Biochemist: The target is the DUF3301 domain-containing protein from Atopomonas, and the binder is a nanobody. Residues are numbered straight along each chain.
Target sequence: MNLSLGHVAAFLLLGCGVAWWMRASSLRQAALLAARRRCERLDVQLLDQTIALNQLRVRRGDNGRWYIQRIYRFEFSADGSDRYPGTVELRGARQGTITMAPHRMPE
Starting binder, our first baseline: QVQLAESGGGLVQPGGSLRLSCSASGGDSPIFLMGWYRQAPGKQRELVASIFDGGGTRTNYADSVKGRFTISRDNVEKRVYLEMNNLKPEDTAVYYCNALNNDGKYWGQGTQVTVSS

Folding the sequences together gives this model.
């Protein structure tokens, strides 16, 4: 069995990439569930089966530690004939703010 | 909690006009959607008109009232108006003010509108 530095490096990079992809998918599902729960609470309909990552930023939390901020966009309907935007913020793995109808959509 | 107060209901002859007003007070979050629903005796509550305020003003009307009713909002005060023109007997109902913010959906107590000769 021949293990070179190139093989070890390639394995580590692939593993990191897979781990990153799996975490991103899990966080997207958490954001979707959070949006669905908020829409149910407000008695409005979540229109999209897809929630889209709109912004990704590195931020500093209240405890001085750094975290990755993810802002997802979704759409909802209040009476079945309309469509309004909303956002879900994730602070690392924690749910942050959910904003229905933000005045300025994140870019 | 958001508190809604309706006014302007009453009795009017067919073809007449009324103006409903709804004011909102309280609440920790900005209201992004206000509107009017109505419920006639023996029928389900239905949307009449709504006005959205989040990145631009948009209005939505039920097909039965398009061209006759106009919803508007006072940007300075948390108030919404429904101008009802060319009223018909089938418009007779209790009209409820409705508001949504990030924390909940809120309803007023309703105001009676009666269109009769």
């Amino acid at each position: 069995m021949n293990l070179s530095l190139g093989h070890v490096a390639a394995f580590l990079l692939l593993g990191c990439g897979v781990a990153w992809w799996m975490r991103a998918s899990s966080l997207r599902q958490a954001a979707l569930l959070a949006a669905r729960r908020r829409c149910e609470r407000l008695d409005v309909q979540l229109l999209d089966q897809t929630i889209a990552l709109n912004q990704l930023r590195v931020r500093r939390g209240d405890n001085g530690r750094w975290y990755i901020q993810r802002i997802y966009r979704f759409e909802f309907s209040a009476d079945g004939s309309d469509r309004y935007p909303g956002t879900v913020e994730l602070r690392g793995a924690r749910q942050g703010t959910i904003t229905m109808a933000p005045h300025r959509m994140p870019e | 909690q958001v508190q809604l107060a309706e006014s302007g209901g009453g009795l009017v002859q067919p073809g007449g006009s009324l103006r409903l007003s709804c004011s909102a007070s309280g609440g920790d979050s900005p209201i992004f959607l206000m509107g009017w629903y109505r419920q006639a005796p023996g029928k389900q509550r239905e949307l009449v008109a709504s006005i959205f305020d989040g990145g631009g003003t948009r209005t939505n009307y039920a097909d039965s009232v398009k061209g006759r009713f106009t919803i508007s909002r006072d940007n300075v005060e948390k108030r919404v108006y429904l101008e009802m023109n060319n009223l018909k007997p089938e418009d007779t109902a209790v009209y409820y003010c409705n508001a949504l913010n990030n924390d909940g959906k809120y309803w007023g107590q309703g105001t009676q509108v009666t269109v009769s000769s």
Nobody has measured binding here: the structures and the outcomes we discuss are all computed. First variant: L33I/N101Y, with one replacement in CDR1 and one in CDR3. Would the complex be more or less stable?

Structural biologist: Far less stable, by prediction, so the baseline stays. In the baseline, binder L33 packs against target Y84, while binder N101 only grazes target L42. In the variant, neither new side chain can be placed with confidence. Isoleucine is branched and tyrosine is much bulkier than asparagine, so a poorer fit is plausible, but the pair can't be separated.

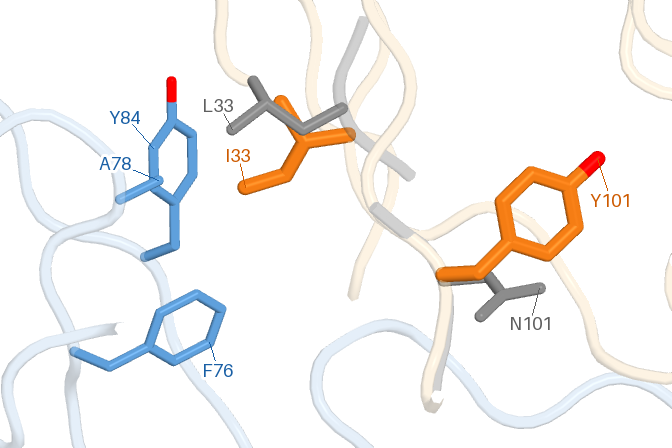
L33I/N101Y in close-up, with the old side chains gray, the new ones orange and target residues F76, A78 and Y84 blue. In every panel, a dashed line is a polar contact in that particular model; the text counts only contacts that most of the models share.

Biochemist: Next is F52L, in CDR2. F52 lies against target Y84 and A101. Which direction does affinity move?

Structural biologist: Downward, the model predicts, and plainly so; F52 stays. L52 still packs on target Y84 but loses A101. A new contact between binder F32 and target L42 doesn't make up for it in the ranking. Leucine is smaller than phenylalanine and has no aromatic ring, which probably leaves this patch less well covered.

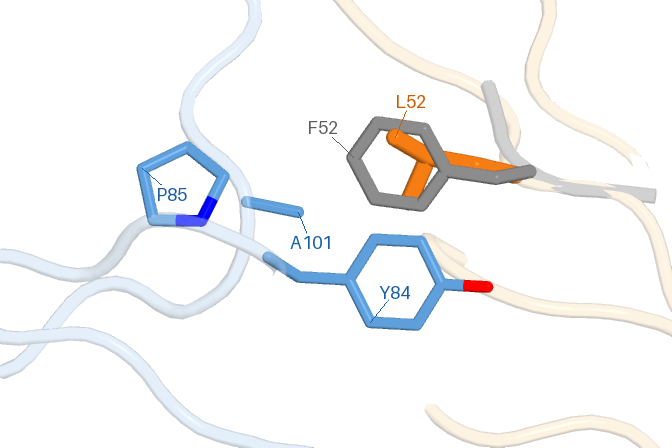
F52L in close-up, with target residues Y84, P85 and A101.

Biochemist: Now G54L/L100Y. G54 in CDR2 lightly touches target A101, P102 and H103; L100 in CDR3 lightly touches target V44 and A78. Does binding survive intact?

Structural biologist: Yes, intact: the predicted ranking is about the same, and the baseline is kept. L54 packs on target P85 and H103, and Y100 packs on V44 and A78. Binder F32 also reaches L42, and the N102 side chain hydrogen-bonds to the backbone of I98. Against that, N102 no longer packs on M100, the D103 backbone loses its hydrogen bond to R41, and the K105 side chain loses its bond to the D43 backbone. The gains and losses may simply offset each other.

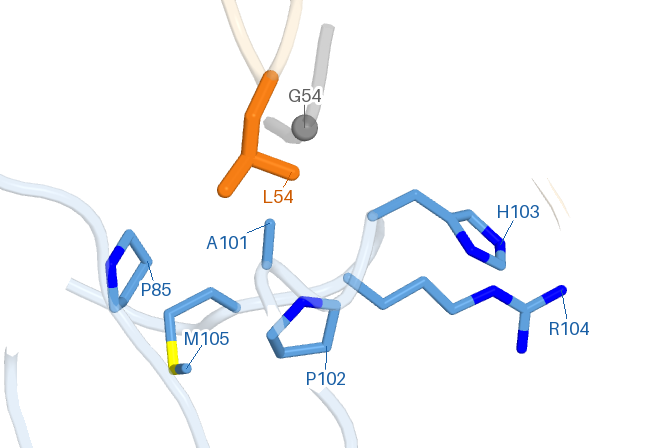
G54L in close-up, with target residues P85, A101, P102, H103, R104 and M105.

Biochemist: Then N101Q alone, still in CDR3, where the asparagine just brushes target L42. How does it change binding?

Structural biologist: It erodes binding, according to the prediction, so N101 remains in the baseline. Q101 touches L42 as lightly as before. What disappears is next door: the hydrogen bond from the D103 backbone to target R41. Glutamine keeps the amide but is longer, and that extra length may disturb the loop.

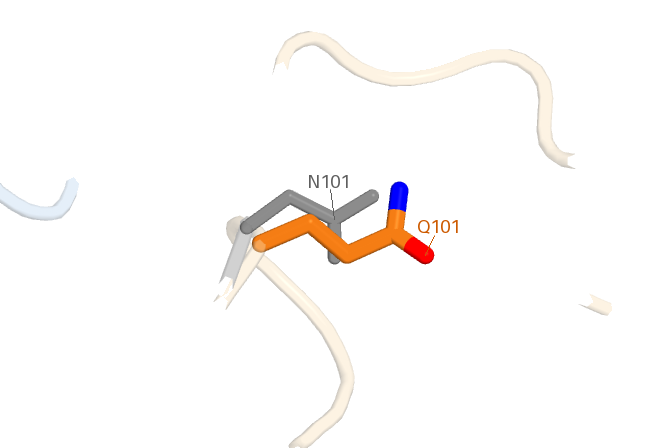
N101Q in close-up; no target residue is close enough to be drawn.

Biochemist: L100H puts a histidine in CDR3, where the leucine sits lightly against target V44 and A78. Does that affect how the binder binds?

Structural biologist: It seems to: binding is predicted to weaken greatly, and L100 stays. The model can't settle on a position for H100. Histidine is more polar than leucine, so it is probably a poor match for two nonpolar neighbors.

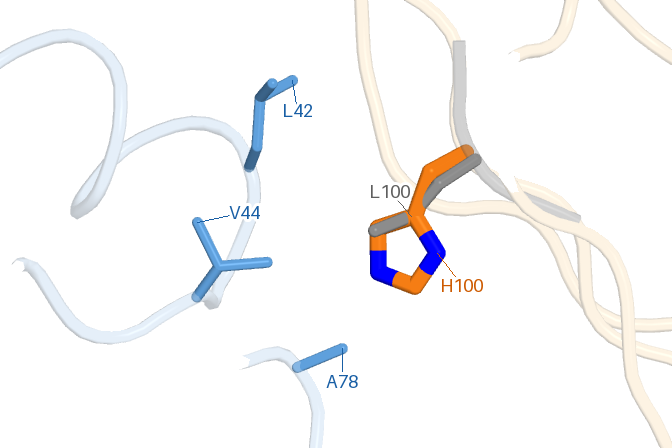
L100H in close-up, with target residues L42, V44 and A78.

Biochemist: Same position, different side chain, plus a neighbor: L100I/N102Q. The N102 side chain hydrogen-bonds to the backbone of target M100, its own backbone bonds to R38, and it packs on T99 and M100. How would the pair change the interaction?

Structural biologist: It would strengthen it, the model predicts, and L100I/N102Q becomes the new baseline. I100 still lies lightly against V44 and A78 and now also touches L42. Q102 keeps its side-chain bond to the M100 backbone and its packing on M100, but gives up the backbone bond to R38 and the contact with T99. The contact list doesn't really explain the gain, and neither replacement can claim it alone.

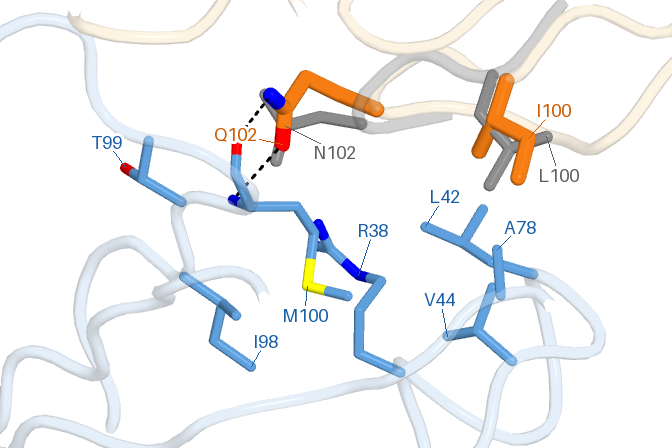
L100I/N102Q in close-up, with target residues R38, L42, V44, A78, I98, T99 and M100.

Biochemist: On that new baseline, G104I. G104 is a CDR3 glycine that lightly touches target L42. More or less stable?

Structural biologist: Much less stable, on the computed ranking; G104 is retained. I104 has no reliable predicted position. Isoleucine might look suited to a leucine neighbor, but it adds a branched side chain where there was none, and there may be no room for it.

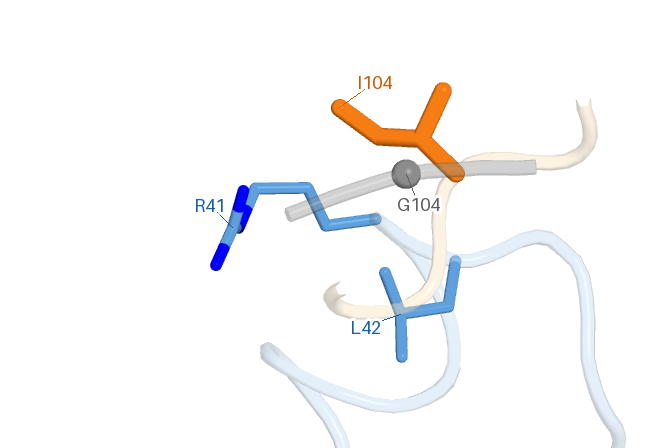
G104I in close-up, the variant laid onto the earlier design's pose, with target residues R41 and L42.

Biochemist: K105Y, at the end of CDR3. K105 forms a salt bridge with target D43, packs on it, and its side chain hydrogen-bonds to the D43 backbone. Which way does affinity go?

Structural biologist: Downward, and by a large margin in the prediction, so K105 stays. Y105 can't be placed confidently, and none of the lysine's contacts can be counted on. Tyrosine carries no positive charge to pair with the aspartate, which is the likeliest reason.

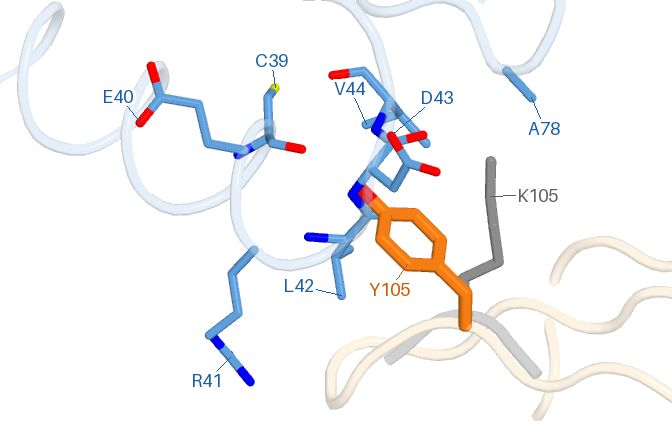
K105Y in close-up, the variant laid onto the earlier design's pose, with target residues C39, E40, R41, L42, D43, V44 and A78.

Biochemist: And K105R, at that same spot beside D43? Does binding survive?

Structural biologist: Yes, and it improves, the model says; R105 joins I100 and Q102 in the baseline. The R105 side chain hydrogen-bonds to the backbones of both D43 and A78 and still packs on D43, although the distinct salt bridge is no longer listed. Arginine keeps the positive charge and has more hydrogen-bonding groups, which probably helps it serve both neighbors.

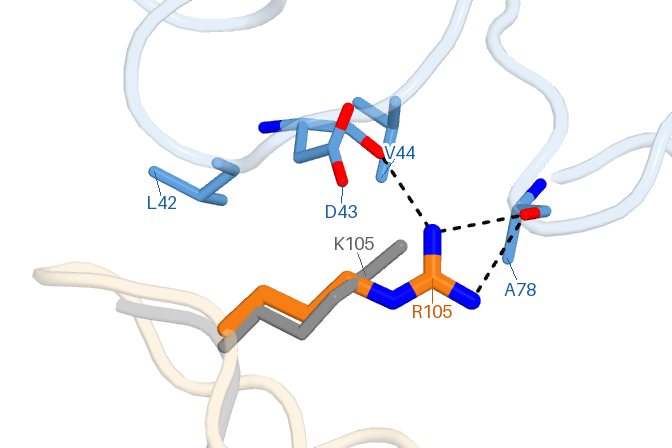
K105R in close-up, with target residues L42, D43, V44 and A78.

Biochemist: Back to CDR1 with F32R/L33V. F32 now packs on target L42, F76, M100 and A101, and L33 on Y84. Explain the effect briefly.

Structural biologist: It erodes binding severely, by prediction, and the baseline holds. The whole binder is modelled in a different pose. R32 packs on target Q45 and L47 and hydrogen-bonds through its side chain to the D48 backbone, while V33 packs on target Q45 and G80. A charged arginine is a poor substitute for phenylalanine on a largely nonpolar patch, though the valine may contribute too.

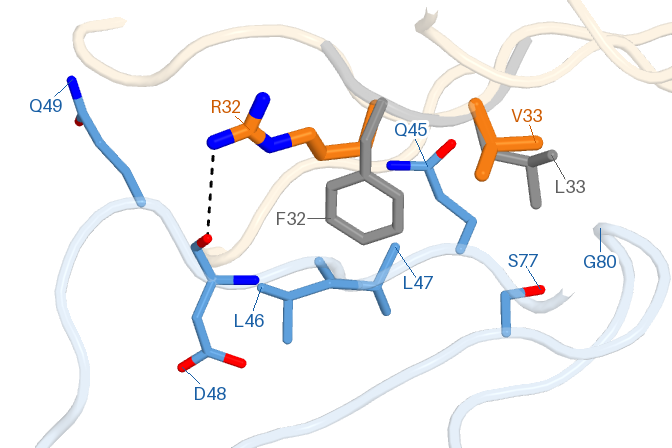
F32R/L33V in close-up, the old binder laid onto the new pose, with target residues Q45, L46, L47, D48, Q49, S77 and G80.

Biochemist: F32W/F52I swaps one aromatic for another in CDR1 and removes one from CDR2, where F52 packs on Y84 and A101. Does it affect binding?

Structural biologist: It seems to: a large weakening is predicted, and both phenylalanines stay. Neither W32 nor I52 gets a dependable position. Tryptophan is larger than phenylalanine, and isoleucine lacks the ring, so either could upset the fit; this variant doesn't say which. F52L, tested alone, did already point to a role for F52.

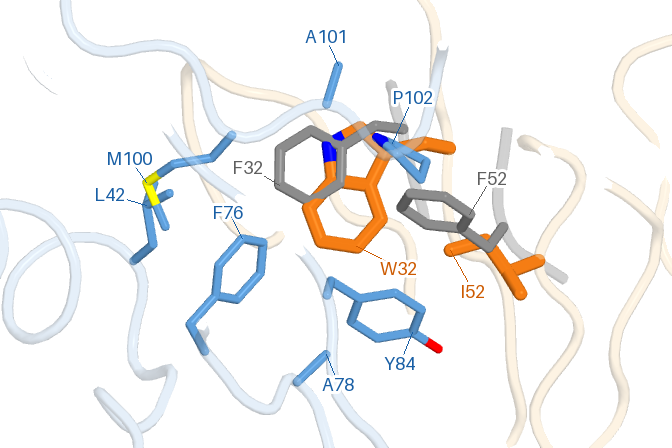
F32W/F52I in close-up, with target residues L42, F76, A78, Y84, M100, A101 and P102.

Biochemist: S50Y, in CDR2. S50 is small and just grazes target Y84. How would a tyrosine there change the interaction?

Structural biologist: It would weaken it badly, on the prediction, so S50 is kept. Y50 does make contacts, packing on target A78 and D79. More contact at one residue evidently isn't enough. The likely problem is size: a large ring replaces a very small side chain.

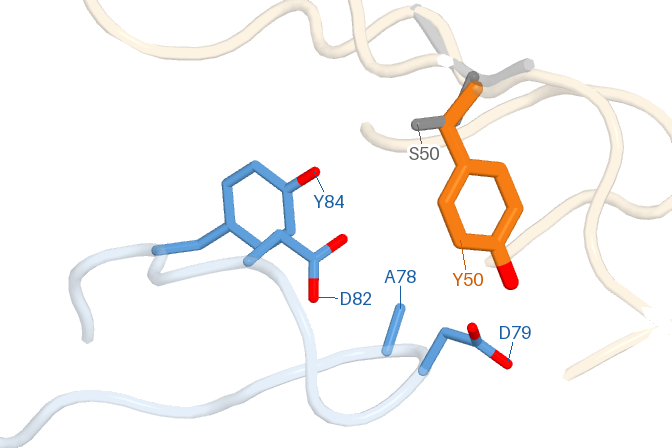
S50Y in close-up, with target residues A78, D79, D82 and Y84.

Biochemist: F32W returns with a different partner in F32W/I100V. I100 packs on target L42 in the current baseline. More or less stable?

Structural biologist: Far less stable, the model predicts, and the baseline is unchanged. Neither W32 nor V100 is placed with confidence. Valine is a little smaller than isoleucine and may fill less space beside L42, while tryptophan may be too big. F32W has now been in two heavily weakened variants, but never by itself, so suspicion is as far as we can go.

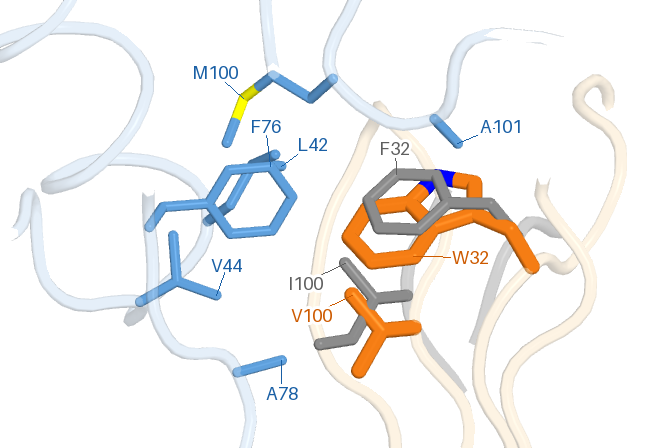
F32W/I100V in close-up, with target residues L42, V44, F76, A78, M100 and A101.

Biochemist: N101M, then, a nonpolar side chain at the CDR3 position that brushes L42. Which direction?

Structural biologist: Downward again, and far, in the computed ranking; N101 stays. M101 touches L42 no more firmly than the asparagine did. Meanwhile R105 shifts its packing from target D43 to L42. Methionine is longer than asparagine, so, as with glutamine, size may be the trouble.

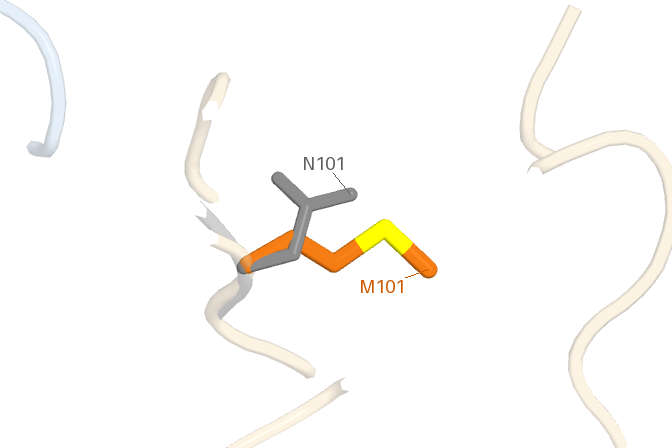
N101M in close-up; no target residue is close enough to be drawn.

Biochemist: R58Y, in CDR2, where R58 packs on target Y84. Does binding survive that?

Structural biologist: No, it is predicted to weaken greatly, and R58 remains. Y58 has no lasting contact with the target, and I100 loses its packing on L42. Tyrosine has neither the arginine's charge nor its length, which may be why it can't take over.

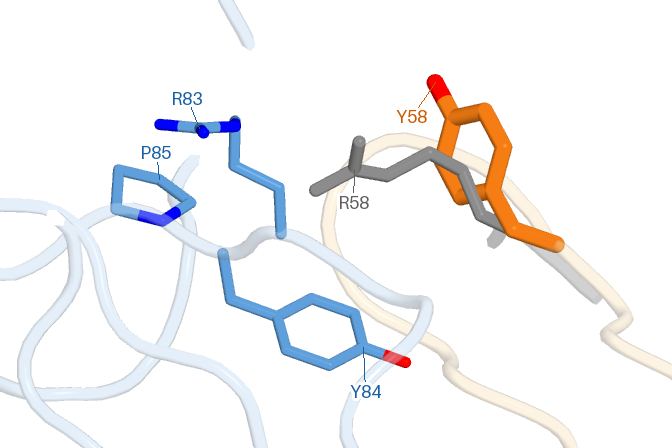
R58Y in close-up, with target residues R83, Y84 and P85.

Biochemist: R58Q/R105M changes two arginines together: the one on Y84, and the one bonded to the D43 and A78 backbones. Briefly, what happens?

Structural biologist: It erodes binding heavily, by prediction, so both arginines stay. Neither Q58 nor M105 has a trustworthy position. Both replacements remove a positive charge, and at 105 that charge sits beside an aspartate. The damage can't be divided between them.

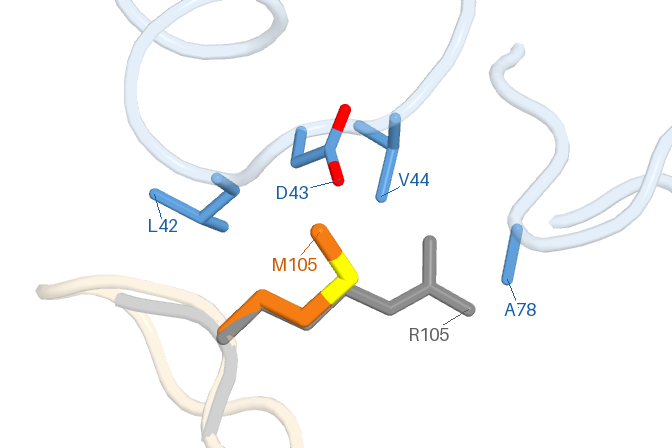
R105M in close-up, the variant laid onto the earlier design's pose, with target residues L42, D43, V44 and A78.

Biochemist: Last, G56E/N101D. G56 in CDR2 has no steady target contact, and N101 still only brushes L42. Does this pair affect binding?

Structural biologist: It doesn't appear to; the predicted ranking is about the same, and the baseline stands. E56 also finds no steady contact, and D101 touches L42 as lightly as before. Aspartate is close to asparagine in size, which may be why it is tolerated.

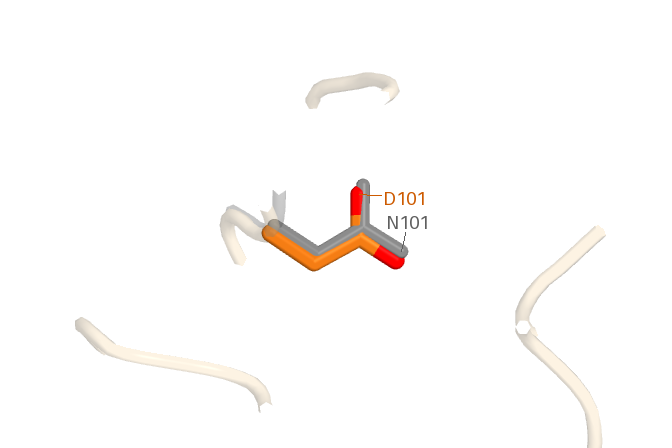
N101D in close-up; no target residue is close enough to be drawn.

Biochemist: So which design finishes on top?

Structural biologist: The one carrying L100I/N102Q/K105R, predicted to bind far better than the start, with moderate confidence in its modelled interface.
Final binder: QVQLAESGGGLVQPGGSLRLSCSASGGDSPIFLMGWYRQAPGKQRELVASIFDGGGTRTNYADSVKGRFTISRDNVEKRVYLEMNNLKPEDTAVYYCNAINQDGRYWGQGTQVTVSS

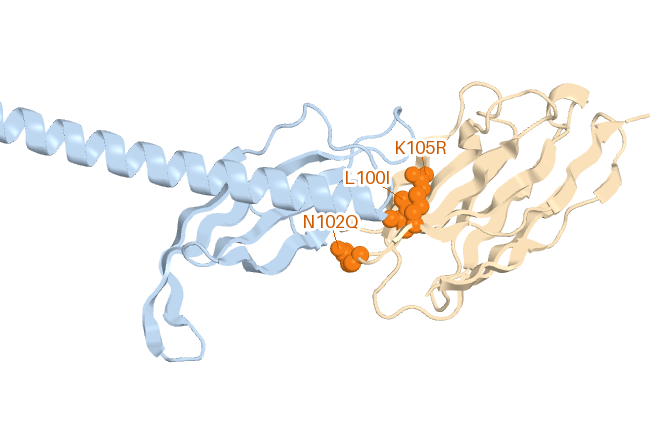
The whole final complex, with the target pale blue, the binder pale orange and the side chains that differ from the start shown as orange spheres.

Biochemist: What does this target want from a binder?

Structural biologist: The predictions favor a nonpolar, aromatic center. F32 covers target L42, F76, M100 and A101, and F52 covers Y84 and A101. Losing F52's ring alone costs affinity in the model; the case for F32 rests on paired changes. L33, against Y84, was also changed only in pairs, so keeping it is the cautious choice.

At 105, they favor a positive side chain beside target D43, with arginine ahead of lysine. At 58, arginine on Y84 looks worth keeping. At 100, a nonpolar side chain such as isoleucine suits the L42, V44 and A78 area, and histidine does not; tyrosine held level, but only alongside G54L. Glutamine at 102 bonds to the M100 backbone, though its benefit was never separated from that of I100.

What to avoid is mostly bulk in tight places: tyrosine at 50, isoleucine at 104, and anything longer than asparagine at 101. Extra contacts alone don't predict a better binder here.